# Minibinder swaps against a DUF6879 protein

The target is the DUF6879 domain-containing protein from Pilimelia terevasa.

Target sequence: MFQEISQDEFTARLRGIERSRWRMEFQRAYTVDMEMPRYKHWQETGDIDWEYHLWWIEYMQRLRDEGKSVRRIKVVDEPLNDYWKFTYAQTGRLNAAGDATRWCNRQEMSHILVPPTDFYVLDGREVMFLHFGGDLQPSGYTVSENPELVAAATSAFNTAWDFSTPHDDYKPRNDR

Starting binder: MKEKDILNPENEEIMQEYAKFIAEPQSDYQELDKEDALKSLRRHIKKEYGDKVDPNFKFSDEFKKKVLELWKKRR

Predicted complex (target, then binder):
């Protein structure tokens, strides 16, 4: 059974990992990010305002120095929309810092059975889901330590990870 | 504007600016912890007001409490 948790508890579990945080992302946009000055700056100039990312870079480097495993799969649709072009433009530096990122074309992964929403597998011991409303705003967080569910989510993640393209090799198709 | 205004926990307008700034980096996951938020804010202040503050300035405990309280309300 899933437990509903607060945003504060969600953050605490992420920051409290001992070994690994593996994330799969499915949304076509994260609208809270699109409201941010850093996204608006990129839309206006084409440049990344790295000030907003330095804390993440340092955090990723710290996790790597501690020997913790970070993996991220970005499930996208091609051609990339503006939100995902923004994300693509910044991912190289974040990936190099330790936020190991691979890309997967949603259309090419239909053979991989995955949970219906964004999730983390933490420490190989728990699965945590991020839920979104029809307005694409966060609507809640749930967690489970059920061994069968953790195994299923881990297997789905590993299958998608092996299939997905490392960032350094990923070239999104932008023409149709 | 002088250093005492830039680092003043009683300056509501600037404290709201700071809270807004640190609320923005990881909106849908809120992964920025208090220590990282304060480091990010220090960089921001140096960028925006660097010629008006001591390069080794420190945040008072009252400053930290105020900005983090406002930050929590925005999360």
């Amino acid at each position: 059974m899933f437990q509903e948790i607060s945003q504060d508890e969600f953050t605490a579990r992420l920051r409290g990992i001992e070994r690994s945080r593996w994330r799969m992302e499915f949304q076509r946009a994260y609208t809270v990010d699109m409201e941010m000055p850093r996204y608006k700056h990129w839309q206006e100039t084409g440049d990344i305002d790295w000030e907003y990312h330095l804390w993440w870079i340092e955090y990723m480097q710290r996790l790597r120095d501690e020997g913790k495993s970070v993996r991220r799969i970005k499930v996208v649709d091609e051609p990339l929309n503006d939100y995902w072009k923004f994300t693509y433009a910044q991912t190289g530096r974040l990936n190099a810092a330790g936020d190991a990122t691979r890309w997967c074309n949603r259309q090419e992964m239909s053979h991989i059975l995955v949970p219906p929403t964004d999730f983390y597998v933490l420490d190989g011991r728990e699965v945590m889901f991020l839920h979104f409303g029809g307005d694409l705003q966060p609507s809640g967080y749930t967690v489970s330590e059920n061994p069968e569910l953790v195994a299923a989510a881990t297997s789905a993640f590993n299958t998608a990870w092996d299939f997905s393209t490392p960032h350094d090799d990923y070239k999104p198709r932008n023409d149709r | 504007m002088k250093e005492k205004d830039i680092l003043n926990p009683e300056n509501e307008e600037i404290m709201q600016e700071y809270a807004k700034f640190i609320a923005e980096p990881q909106s849908d996951y809120q992964e920025l912890d208090k220590e990282d938020a304060l480091k990010s804010l220090r960089r921001h202040i140096k960028k925006e007001y660097g010629d008006k503050v001591d390069p080794n300035f420190k945040f008072s405990d009252e400053f930290k409490k105020k900005v983090l309280e406002l930050w929590k309300k925005r999360r």

None of these binders has been made or assayed; all structures and binding effects are predictions.

## Ala23→Glu, Gln26→Tyr, Glu31→Asp

What follows from Ala23→Glu and Gln26→Tyr in the binder's second helix, with Glu31→Asp in the following loop?

The predicted effect is negative. Originally, Ala23 has no lasting contact, Gln26 rests against target Trp55, and Glu31 forms a salt bridge with target Arg21. The shorter aspartate might not reach that arginine, but the variant cannot be placed reliably. The starting design remains the baseline.

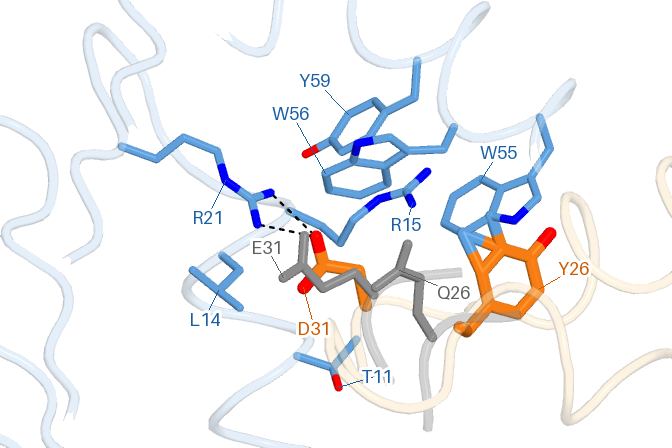
Glu31→Asp and Gln26→Tyr near target Arg21 and Trp55, with old side chains gray, new ones orange and target residues blue. Throughout, dashed lines are the polar contacts of just the one model drawn; the discussion ignores those that don't recur across predictions.

## Tyr29→Phe, Asp36→Ala

How does the binder fare with Tyr29→Phe in the loop and Asp36→Ala in the third helix?

This round has a negative predicted effect, and its binding geometry is uncertain. Tyr29 has no regular partner in the baseline, whereas Asp36 pairs with target Arg15 and Arg62, so removing that charge is the likelier cost.

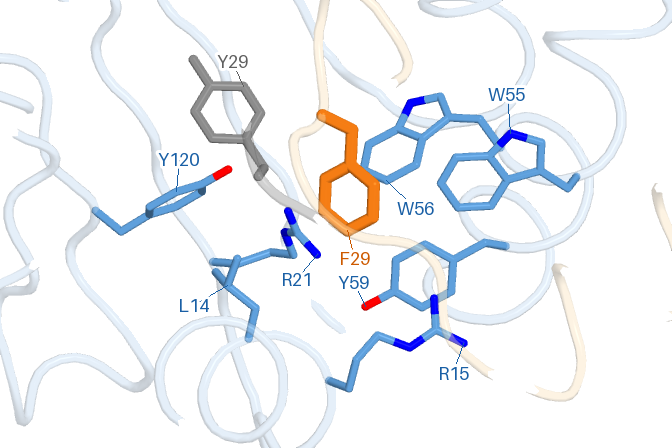
Tyr29→Phe, overlaid on the earlier pose, near target Trp55 and Trp56.

## Ser27→Asn, Gln30→Pro, Lys52→Glu

What comes of Ser27→Asn in the second helix, plus the loop swaps Gln30→Pro and Lys52→Glu?

The predicted effect is strongly positive, and all three enter the baseline. Pro30 keeps the backbone hydrogen bond to target Thr11 and adds packing against target Phe10 and Leu14. Its ring may suit this nonpolar patch while stiffening the loop. Position 27 trades a hydrogen bond to target Asp33 for contact with target Thr31, while position 52 stays unengaged. No swap can be credited alone.

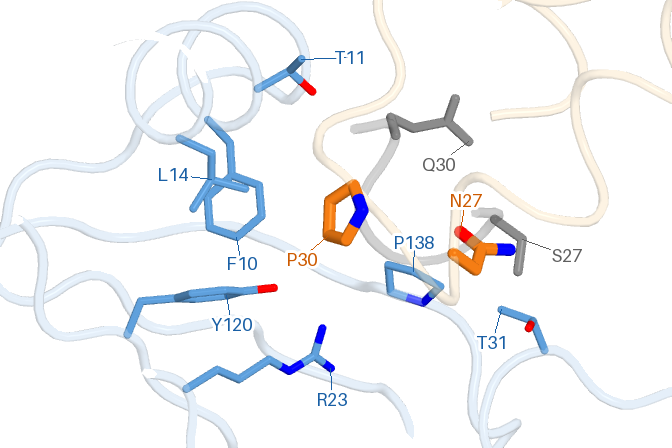
Gln30→Pro and Ser27→Asn with target Phe10, Thr11, Leu14 and Thr31.

## Lys20→Arg, Asn27→Ser, Tyr29→Trp

What if the second helix takes Lys20→Arg and Asn27→Ser, and the loop Tyr29→Trp?

A strongly negative effect is predicted. Baseline Tyr29 now lies against target His53, Trp55, Trp56 and Leu94; tryptophan keeps that packing but drops a hydrogen bond to His53. Its bulk may shift the loop, since binder Pro30 leaves target Leu14. Ser27 hydrogen-bonds to target Arg38, and Arg20 finds no stable partner.

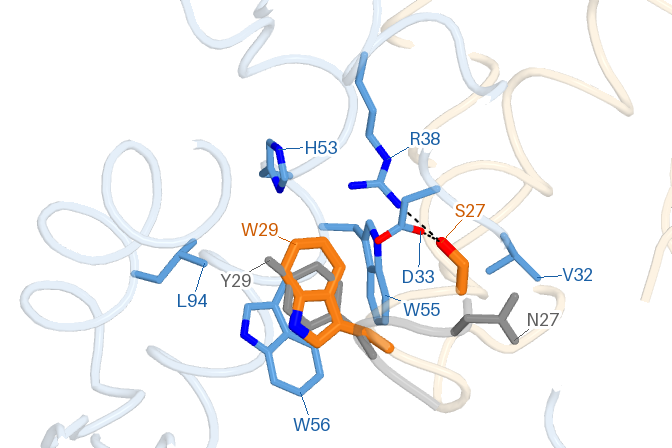
Tyr29→Trp and Asn27→Ser with target Arg38, His53, Trp55 and Trp56.

## Glu31→Met, Asp36→Glu

How do Glu31→Met in the loop and Asp36→Glu in the third helix compare with the baseline?

Their predicted effect is strongly negative, with no dependable placement. Baseline Glu31 lies along target Leu14, Trp55, Trp56 and Tyr59 while pairing with Arg21. Methionine could plausibly supply the packing but lacks the charge. Lengthening Asp36 may also strain its bridge to target Arg15.

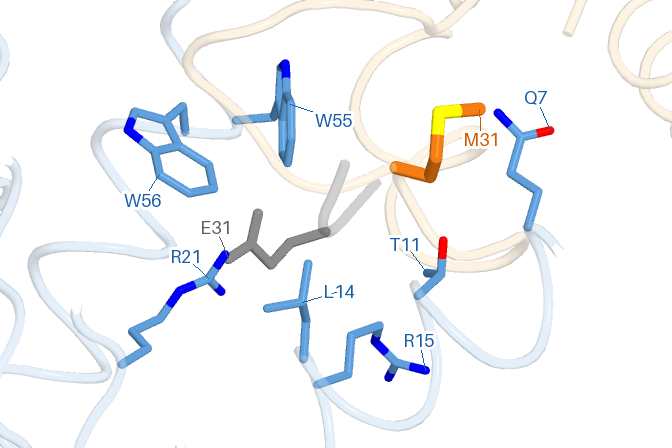
Glu31→Met among target Leu14, Arg15, Arg21 and Trp56.

## Asn27→Asp, Lys39→Arg

What do Asn27→Asp and Lys39→Arg do in the second and third helices?

Together they have a large negative predicted effect. Position 27 moves from target Thr31 to Val32, and Arg39 only grazes target Glu58. These small changes explain little, though binder Lys47 also loses its salt bridge to target Asp49.

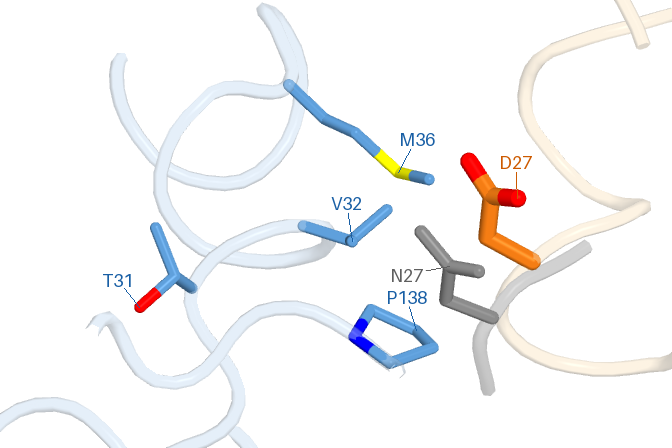
Asn27→Asp beside target Thr31 and Val32.

## Phe21→Trp, Leu32→Phe, Arg75→Lys

What happens with Phe21→Trp in the second helix, Leu32→Phe in the loop and Arg75→Lys at the C-terminus?

The effect is predicted to be strongly negative. In the baseline, Phe21 meets target Glu51 and Tyr52, Leu32 meets target Trp55, and Arg75 pairs with target Asp8. Larger side chains may crowd the interface, but there is no trustworthy pose to confirm this.

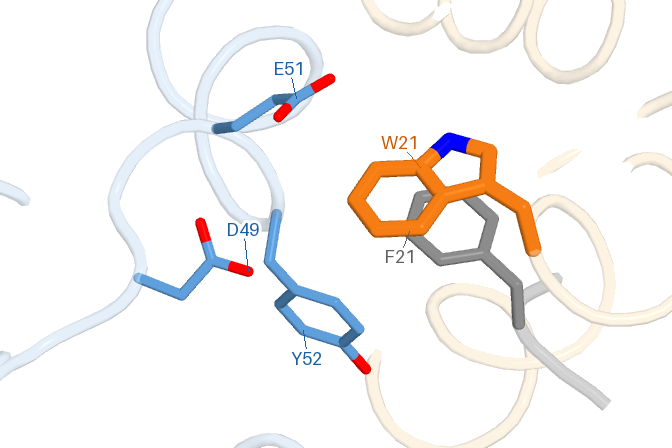
Phe21→Trp near target Asp49, Glu51 and Tyr52.

## Leu32→Phe, Lys47→Arg

And if Leu32→Phe comes with Lys47→Arg in the third helix?

Here the predicted effect is negative. Phe32 still touches target Trp55, so the ring finds no new partner. Arg47 keeps the salt bridge to target Asp49, but the one to target Glu51 becomes simple packing. Binder Lys72 also parts from target Asp8, suggesting poorer charge pairing overall.

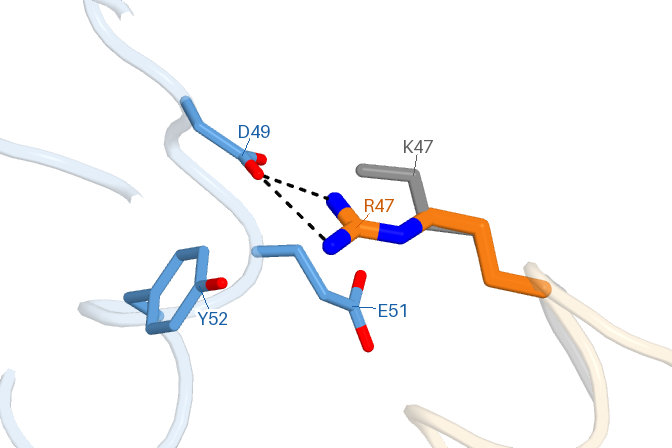
Lys47→Arg beside target Asp49 and Glu51.

## Phe21→Arg, Tyr29→Val, Pro30→Val

Where does Phe21→Arg in the second helix lead, combined with Tyr29→Val and Pro30→Val in the loop?

It leads to a strongly negative predicted effect and an unresolved pose. The binder gives up rings that lie against target Tyr52, Trp56 and Phe10, respectively. A charged arginine and small, branched valines probably cannot reproduce that fit.

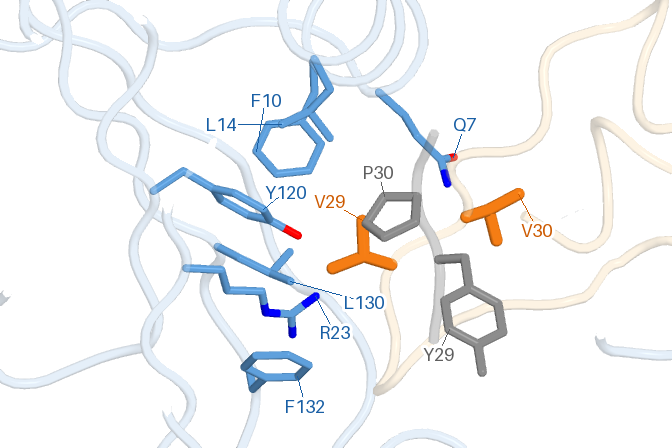
Tyr29→Val and Pro30→Val, overlaid on the earlier pose, near target Phe10, Leu14 and Tyr120.

## Asp28→Glu, Asp33→Lys, Asp36→Gln

What results from Asp28→Glu, Asp33→Lys and Asp36→Gln, in and around the binder's loop?

The predicted effect is strongly negative. Baseline Asp28 pairs with target Arg38, while binder Asp33 and Asp36 share target Arg15. Reversing one charge and neutralizing another beside Arg15 probably hurts, although the new contacts cannot be established.

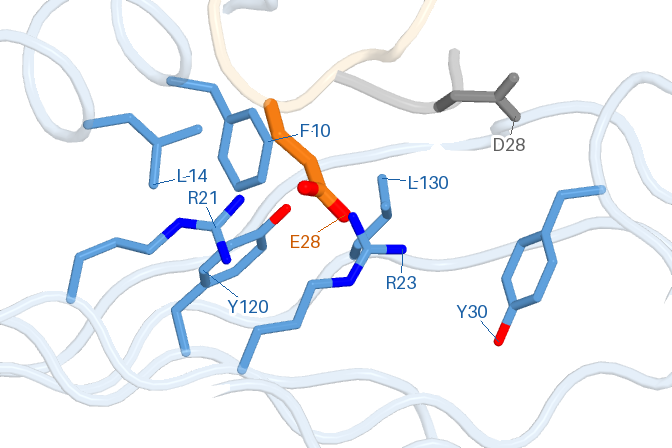
Asp28→Glu, overlaid on the earlier pose, near target Arg21, Arg23 and Tyr30.

## Asn27→Arg, Asp28→Asn, Tyr29→Phe

How do Asn27→Arg, Asp28→Asn and Tyr29→Phe play out where the second helix ends?

The predicted effect is roughly neutral, so the baseline stays. Phe29 keeps the aromatic packing without the hydrogen bond to target His53. Asn28 gives up the bridge to target Arg38 but hydrogen-bonds to target Arg23, Arg72 and Tyr83, while Arg27 reaches target Gln137. Gains may offset losses.

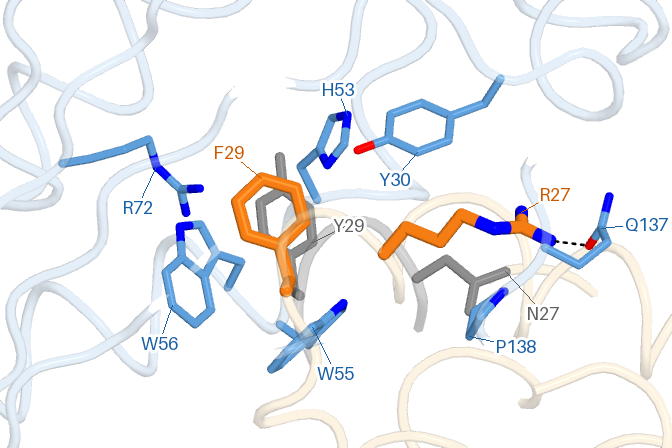
Tyr29→Phe and Asn27→Arg with target His53, Trp56, Gln137 and Pro138.

## Glu24→Asp, His44→Asn

What is the effect of Glu24→Asp in the second helix with His44→Asn in the third?

It is predicted to be strongly negative. Asp24 retains the salt bridge to target Arg38 and adds hydrogen bonding there. However, Asn44 lacks histidine's hydrogen bond to target Glu51, and binder Lys47 loses its bridge to that acid. Binder Arg43 picks up Glu51 instead, so the contacts only partly explain the drop.

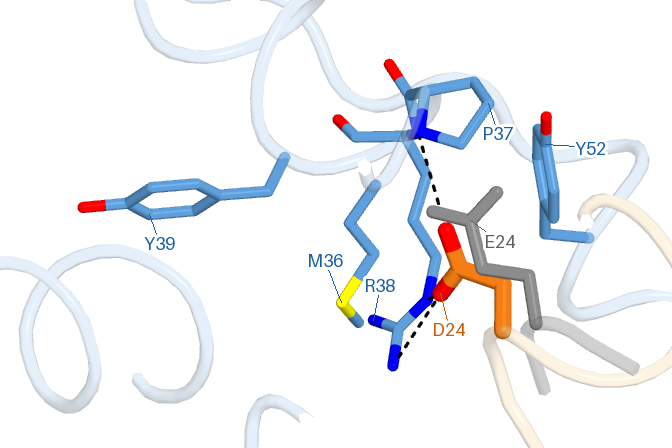
Glu24→Asp near target Met36, Arg38 and Tyr52.

## Asp33→Tyr, His44→Arg

How does the binder respond to Asp33→Tyr in its loop and His44→Arg in its third helix?

A large negative effect is predicted, and no convincing pose emerges. Tyrosine cannot replace the salt bridge to target Arg15, and arginine may be too long to mimic histidine at target Glu51. Either swap could be responsible.

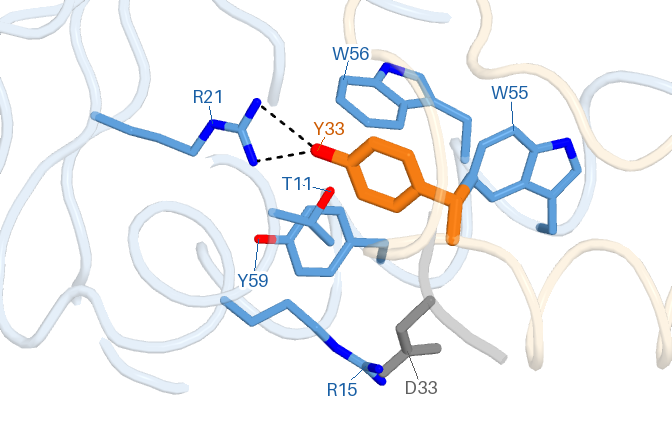
Asp33→Tyr near target Arg15, Arg21 and Trp55.

## Glu3→Ile, Pro25→Leu

What about Glu3→Ile in the first helix and Pro25→Leu in the second?

This round's predicted effect is strongly positive, and both swaps are carried forward. Where proline only brushes the target, Leu25 packs against target Tyr52 and makes a backbone hydrogen bond to it. Binder Gln26 gains hydrogen bonds to target Gln7 and Thr11. Replacing proline frees a backbone NH and may let this segment settle differently. Position 3 makes no lasting contact either way, though Ile3 could act indirectly.

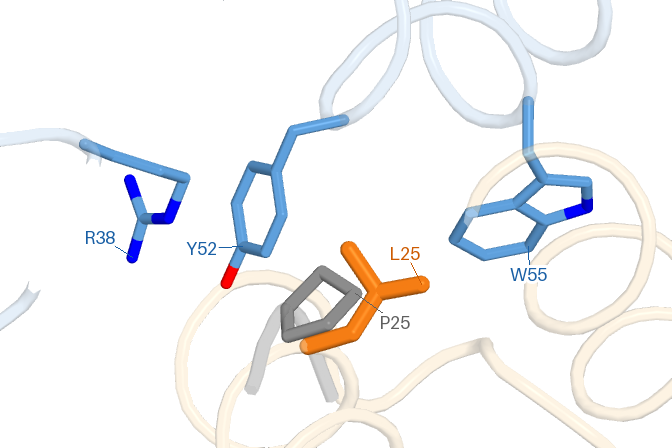
Pro25→Leu with target Arg38, Tyr52 and Trp55.

## Asn27→Met, Tyr29→Trp

What do Asn27→Met in the second helix and Tyr29→Trp in the loop bring to this baseline?

They bring a negative predicted effect. Position 27 shifts from target Pro138 to Val32. Trp29 adds packing against target His53 and Leu94 but loses the His53 hydrogen bond. Binder Glu24 and Leu25 also lose their backbone bonds to target Tyr52, suggesting that extra bulk displaces the segment.

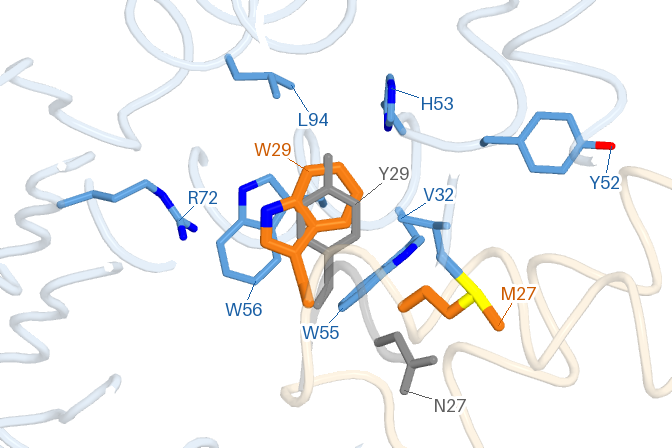
Tyr29→Trp and Asn27→Met with target Val32, Tyr52, His53 and Leu94.

## Gln26→His, Lys47→Arg

How does Gln26→His in the second helix fare alongside Lys47→Arg in the third?

Essentially no change is predicted, and neither swap is kept. His26 preserves the packing against target Gln7 and the hydrogen bond to target Thr11, while Arg47 forms a salt bridge with target Asp49. Both seem to cover much the same roles as before.

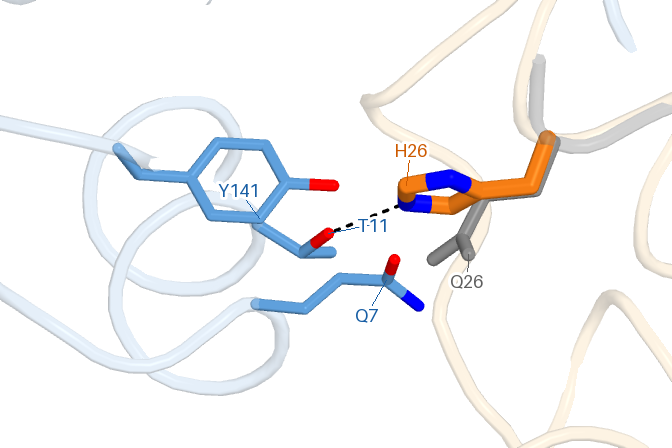
Gln26→His beside target Gln7 and Thr11.

## The resulting design

The best design carries Glu3→Ile, Pro25→Leu, Ser27→Asn, Gln30→Pro and Lys52→Glu. Its predicted effect relative to the start is strongly positive, and its interface is modelled with confidence.

Final sequence: MKIKDILNPENEEIMQEYAKFIAELQNDYPELDKEDALKSLRRHIKKEYGDEVDPNFKFSDEFKKKVLELWKKRR

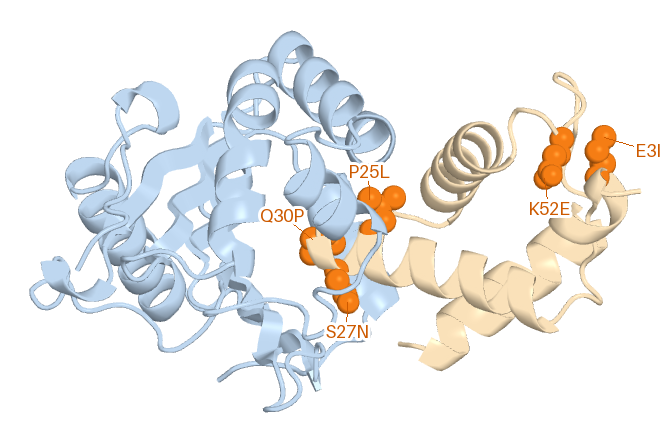
The whole complex, with the target pale blue, the binder pale orange and changed side chains as orange spheres.

## What this target wants

The predictions favor close packing from the binder's second helix and loop: Phe21 and Leu25 on target Tyr52, Pro30 on target Phe10, and Tyr29 and Leu32 around target Trp55. Position 26 appears to accept glutamine or histidine, and position 29 may tolerate phenylalanine.

They also favor matched charges. Binder Glu31, Asp33 and Asp36 face target Arg21 and Arg15, while binder Arg43, Lys47 and Arg75 meet target Glu58, Asp49 and Asp8.

They disfavor removing those binder acids, placing tryptophan or valine at 29, enlarging Leu32, or replacing Phe21 or His44. Because every round combines swaps, each single-position preference remains an inference.